# Nanobody variants against a DUF2958 protein

The target is a DUF2958 domain-containing protein from Bacteroidota.

Target sequence: MKLFTKEIEKKAQAQFPKGNGLESQVVVAKFFNPTGAGTWYLMNQDPEDTDYCWGLCHIFEWEMGSFSKSELENFKGRMGLSIERDLHFQEVSAKELWDSLIKV

Starting nanobody, numbered sequentially along its chain: EVQLVESGGGLVQPGGSLRLSCAASGFTFANNRMSWVRQAPGKGLEWIGRIGNLGFAKYNPSLKSLVTISRDNSKNTLYLQMNSLRAEDTATYYCATETYSSRRGRMTYWGQGTTVTVSS

Co-folded model of the target and the binder:
């Protein structure tokens, strides 16, 4: 399964200059570890270093963080399973997602 | 506030080993990738490597055989294991993490550094 499609990367890179404010970002993809901890909601990606990604992460607790494209693409979990992209995920504002996951 | 505090430096003989630690606070350590960088006396900064939030590291190819980066998210601690140390590994070693903002783009927060001296 391809995690970072051309369309996803185009959107994420276009958002990089907009900053880290929740009101300025759209979540363009959701990745998850099917065999353990980890959920990543991609907001932006540095066009000058496409390995650098930023978004909402859940490893230990929900919080904004930085993550590596290559780490997600190359990860092998239990039974050799990779990180997956949620194919049913629809784009949502970062603010709305944050409010639904963090705030009551 | 982001705080990074390195420790474990000191004097070590050539061929020896040393493990450095970086205690992190003021941000969600587990959700961020972390880096090690060093600076030898009179030299520029040299990137050692980076470890992501799944625990996989990428290294400067020139140092890959000498170093291992690991993290313990339950202790908010980043580690650098160095083996077969040489005099040219004498440097101040810094841990770092990156943040992202609209005003400054990617910004790096650094620790104070810990000094490793490799000398007989």
């Amino acid at each position: 399964m391809k995690l970072f499609t051309k369309e996803i990367e185009k959107k994420a890179q276009a958002q990089f200059p907009k900053g880290n404010g929740l009101e300025s970002q759209v979540v363009v993809a959701k990745f998850f570890n099917p065999t353990g901890a980890g959920t990543w909601y991609l907001m932006n990606q540095d066009p000058e270093d496409t390995d650098y990604c930023w978004g909402l992460c859940h490893i230990f607790e929900w919080e904004m963080g930085s993550f590596s494209k290559s780490e997600l693409e190359n990860f092998k979990g239990r039974m050799g399973l990779s990180i997956e992209r949620d194919l049913h995920f629809q784009e949502v504002s970062a603010k709305e997602l944050w409010d639904s996951l963090i705030k009551v | 506030e982001v705080q990074l505090v390195e420790s474990g430096g000191g004097l070590v003989q050539p061929g020896g080993s040393l493990r450095l630690s970086c205690a992190a606070s003021g941000f969600t350590f587990a959700n961020n990738r972390m880096s090690w960088v060093r600076q030898a006396p009179g030299k520029g900064l040299e990137w050692i490597g980076r470890i992501g939030n799944l625990g996989f590291a990428k290294y400067n190819p020139s140092l890959k055989s000498l170093v291992t980066i690991s993290r313990d998210n339950s202790k908010n601690t980043l580690y650098l294991q160095m083996n077969s140390l040489r005099a040219e590994d004498t440097a101040t070693y810094y841990c770092a993490t990156e943040t992202y903002s609209s005003r400054r783009g990617r910004m790096t927060y650094w620790g104070q550094g810990t000094t490793v001296t490799v000398s007989s």

All structures and binding outcomes described here are computed, and none is measured.

1. What does T28H do in CDR1, where the threonine rests against the target's E61 and E63? The modelled interface stays about the same, and the parent sequence is kept. Histidine hydrogen-bonds to E63 but leaves E61, and the binder's A30 loses touch with target I59, so gains and losses may cancel.

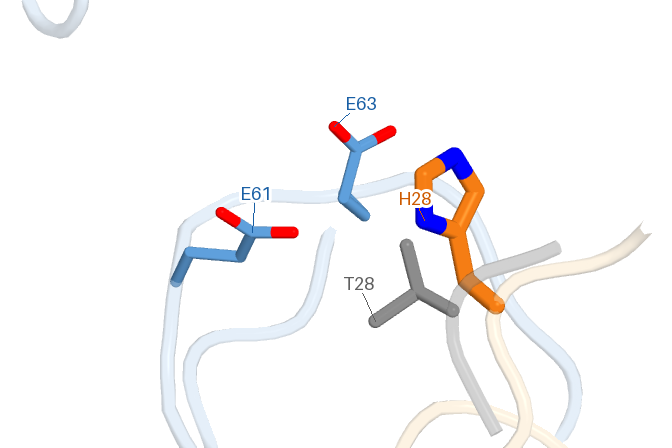
T28H beside target E61 and E63, with the old side chain in gray, the new one in orange and target residues in blue. Here and below, any dashes link polar atoms that lie close in one sampled model; the text goes by what most predictions agree on, which may be fewer bonds.

2. In CDR3, T99 only grazes the target's Y52 and W54, so what follows from T99G? The modelled interface improves greatly, and this design becomes the parent sequence. Glycine itself hardly meets the target. Elsewhere, binder R33 gains contact with target S66 and F67, and binder F56 shifts from target F75 to N74. A more flexible loop may let its neighbours settle, but the contacts do not clearly explain so large a gain.

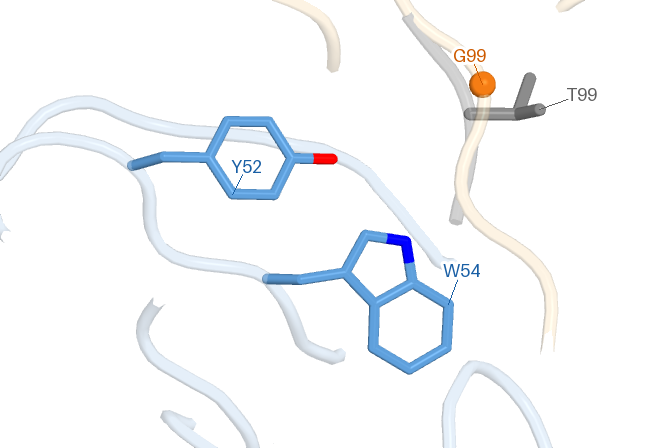
T99G near target Y52 and W54.

3. The binder's N31 hydrogen-bonds to the target backbone at C57, E61, E63 and S66, while G52 in CDR2 just brushes target E71. How do N31I and G52K fare together? The modelled interface deteriorates sharply, with no reliable pose, and both are dropped. Isoleucine cannot make side-chain hydrogen bonds, and lysine may crowd the space around the glycine. Either could be responsible.

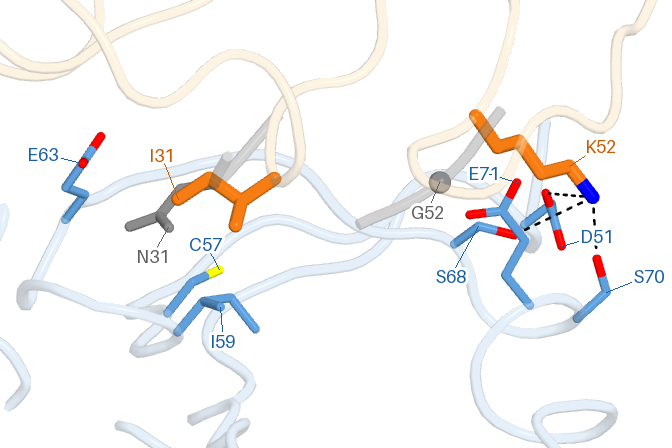
N31I and G52K among target residues including C57, E63 and E71.

4. What about R106I, at a CDR3 arginine that lies against target F16 and Y52 and forms salt bridges with D46 and D49? The result is a large deterioration of the modelled interface, so arginine stays. The binder cannot be placed with confidence. A short, branched side chain probably lacks the reach or charge for this aromatic and acidic patch.

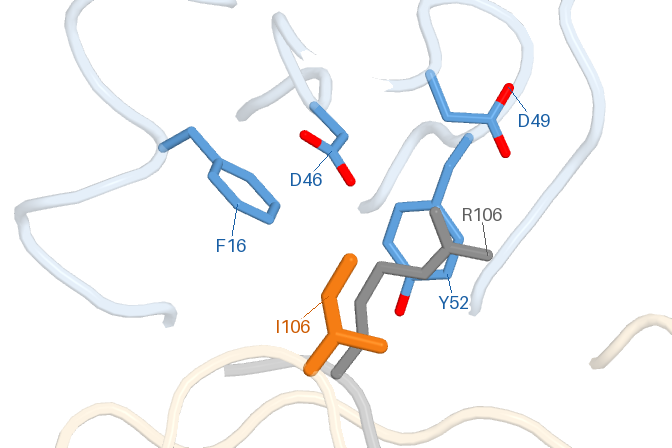
R106I with target F16, D46, D49 and Y52.

5. In CDR2, F56 touches target E71 and N74 and bonds to E71 through its backbone, while the binder's G99 scarcely reaches target Y52. What happens with F56S and G99T? The modelled interface improves, and both are carried forward. Serine adds a side-chain hydrogen bond to E71, T99 grazes target W54, and binder R33 and R50 gain polar contacts with target D49 and S68, respectively. With threonine restored, F56S alone separates this design from the start and accounts for the gain over it. A small hydroxyl seems to suit the glutamate on this target helix.

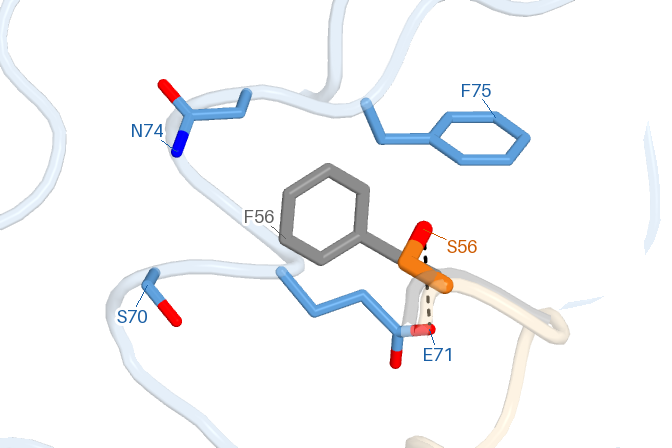
F56S beside target S70, E71, N74 and F75.

6. What comes of N53G, when this CDR2 asparagine touches target I59 and hydrogen-bonds to W40, the S66 backbone and, through its own backbone, E71? The modelled interface deteriorates severely, and the parent sequence stands. No trustworthy pose emerges, but removing the amide presumably breaks a link between two target strands.

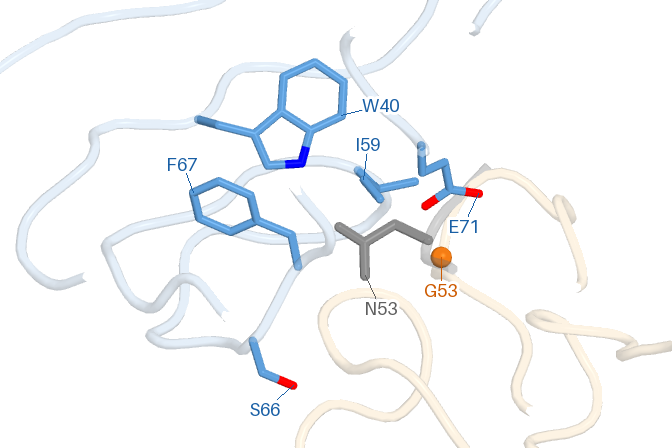
N53G with target W40, I59, S66, F67 and E71.

7. N32 in CDR1 hydrogen-bonds to both the backbone and the side chain of target S66. Where does N32P lead? It leads to a steep deterioration of the modelled interface and is set aside. The binder's position is uncertain. Proline cannot donate hydrogen bonds, and its ring may also distort the loop where it runs along the target strand.

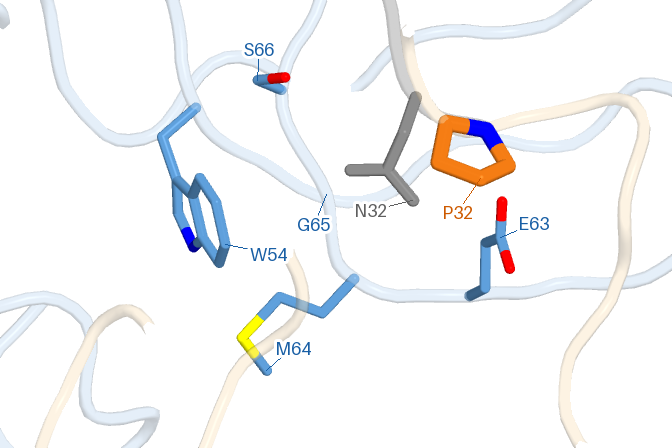
N32P near target W54 and E63 through S66.

8. How does R106L fare, with the binder's arginine still against target F16 and Y52 and paired with D46 and D49? The modelled interface deteriorates greatly, leaving no dependable pose, and the replacement is discarded. Leucine and isoleucine give the same result, which suggests that a compact hydrophobic group is insufficient here, wherever it branches.

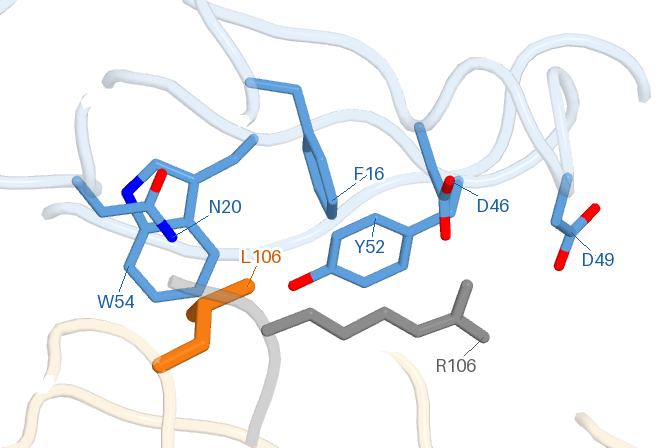
R106L among target residues including F16, D46, D49 and Y52.

9. The binder's R33 forms salt bridges with target D49 and D51, touches Y52 and F67, and hydrogen-bonds to S66 and S68. Binder S56 bonds to target E71. What do R33N and S56R do together? The modelled interface deteriorates markedly, and neither is kept. Asparagine holds on to S66 and F67 but loses the salt bridges, Y52 and S68. The new arginine reaches target N74 but lacks serine's side-chain bond to E71. Since both sites lose something, the cost cannot be assigned to one.

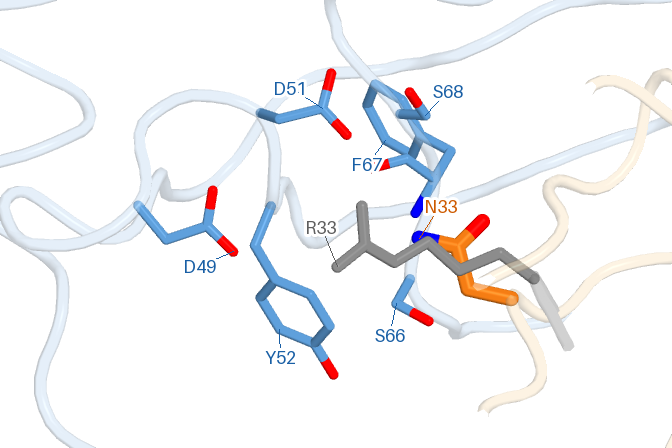
R33N with target D49, D51, Y52 and S66 through S68.

10. What if N32L puts leucine in place of the binder asparagine that hydrogen-bonds to target S66? The modelled interface deteriorates sharply, so the parent sequence is unchanged. Leucine leans on target G65 without bonding to S66, and binder R33 loses its salt bridge to target D49. Taken with the proline design, this points to a need for hydrogen bonding at this position.

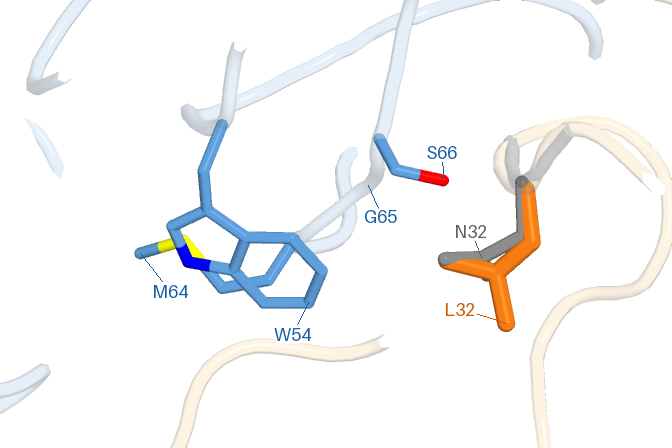
N32L beside target W54, M64, G65 and S66.

11. L54 in CDR2 nestles against target W40, E71 and F75, with its backbone bonded to E71. What is the effect of L54F? A large deterioration of the modelled interface follows, and leucine is retained. There is no reliable pose to inspect, though the rigid ring may be too bulky for the space that leucine fills.

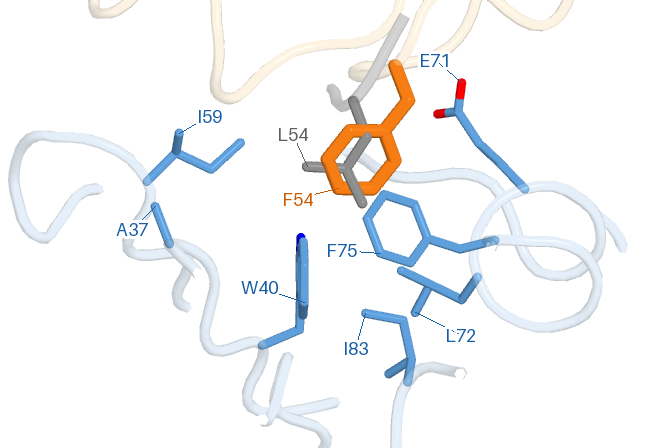
L54F among target residues including W40, E71, F75 and I83.

12. What does R33L bring, given that this binder arginine pairs with target D49 and D51 and contacts Y52 and the strand from S66 to S68? The modelled interface improves, making this the parent sequence. Leucine lies against Y52, S66, F67 and S68 and keeps a backbone hydrogen bond to S66. Binder R50 trades its bond to S68 for a salt bridge with D49. Packing thus appears to matter more than charge at position 33, perhaps because R50 can serve the acidic loop.

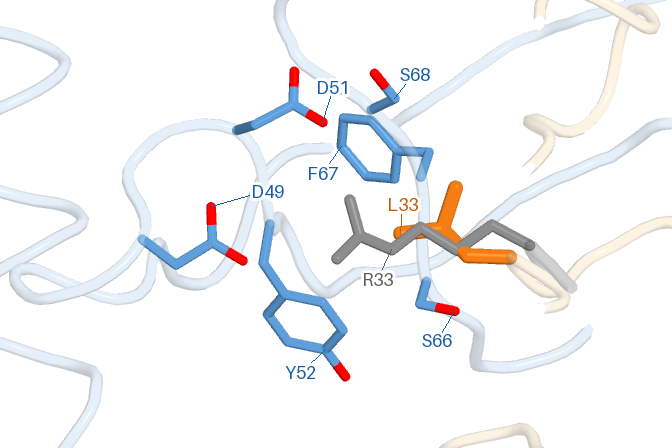
R33L with target D49, D51, Y52 and S66 through S68.

13. How does the binder respond to L54T, at the leucine that meets target W40, E71 and F75? Its modelled interface deteriorates heavily, and the replacement is dropped. Threonine adds a hydrogen bond to E71 but gives up both aromatic neighbours, and CDR1 loses contact with target I59 and E61. Together with the phenylalanine design, this suggests that the site needs a nonpolar side chain of about leucine's size.

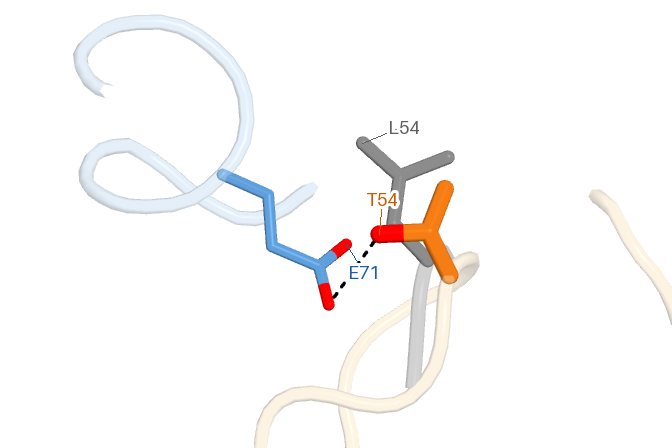
L54T beside target E71, with the old binder laid onto the new pose.

14. Y100 in CDR3 now rests on target W54 and M64, so what does Y100W change? The modelled interface is essentially as good as before, and the parent sequence keeps tyrosine. Tryptophan makes no consistent contact with the target, which implies that the tyrosine's contacts contribute little in this design.

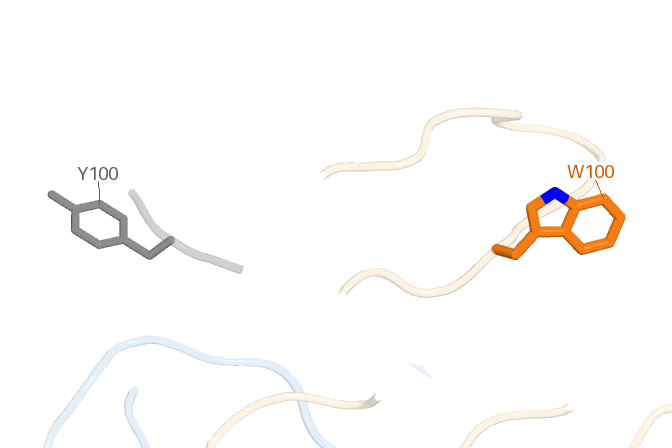
Y100W with the old binder laid onto the new pose and no target residue close enough to draw.

15. What happens when N53A leaves a methyl group where the binder's asparagine meets target W40, I59 and S66? The modelled interface deteriorates greatly, and asparagine stays. Alanine retains only the backbone bond to target E71, while binder T28 and A30 lose target E61 and I59, respectively. Because both alanine and glycine fare poorly, the missing amide is a likelier cause than glycine's flexibility.

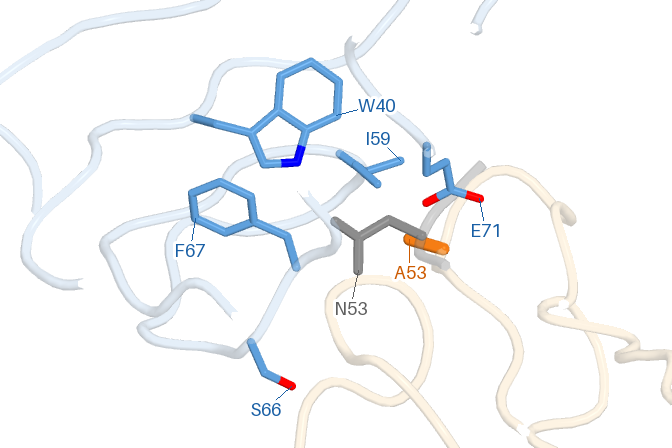
N53A with target W40, I59, S66, F67 and E71.

16. The binder's G52 lightly touches target E71, and its R106 now lies against target F16, N20 and W54. What results from G52R with R106K? The modelled interface deteriorates severely, no pose is credible, and neither replacement is adopted. Arginine may not fit at position 52, or lysine may poorly mimic the flat guanidinium group at 106. This design cannot separate the two explanations.

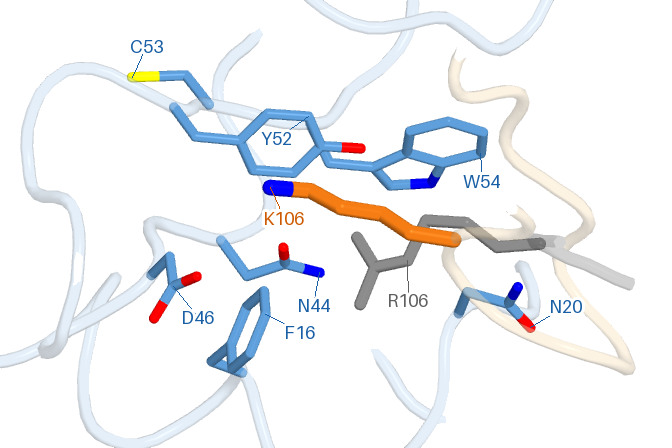
R106K near target residues including F16, N20 and W54, with the variant laid onto the earlier design's pose.

The highest-ranked variant is design 12, which carries R33L and F56S. Its interface is confidently predicted and greatly improved over the modelled start.

Final sequence: EVQLVESGGGLVQPGGSLRLSCAASGFTFANNLMSWVRQAPGKGLEWIGRIGNLGSAKYNPSLKSLVTISRDNSKNTLYLQMNSLRAEDTATYYCATETYSSRRGRMTYWGQGTTVTVSS

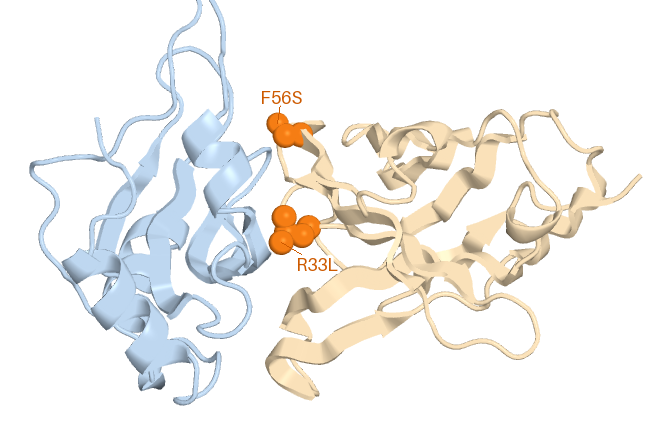
The whole final complex, with the target in pale blue, the binder in pale orange and the side chains that differ from the start as orange spheres.

What, then, does this target want from a binder? The predictions favor asparagines at binder positions 31, 32 and 53, hydrogen-bonding to the target's backbone, S66 and W40, although N31 is never replaced alone. They favor leucine at 33, against target Y52 and F67, and leucine at 54, against target W40 and F75. Serine at binder position 56 suits target E71. Arginine is preferred at 106, near target F16, and the binder's unvaried R50 supplies the charge for target D49 and D51. Binder positions 28 and 100 each tolerate the one replacement tried.

The predictions disfavor removing the amide at binder position 32 or 53, putting a ring or a small polar group at 54, and using a branched hydrophobic residue at 106. Long, charged side chains at 52 are also suspect, though that evidence comes only from paired replacements.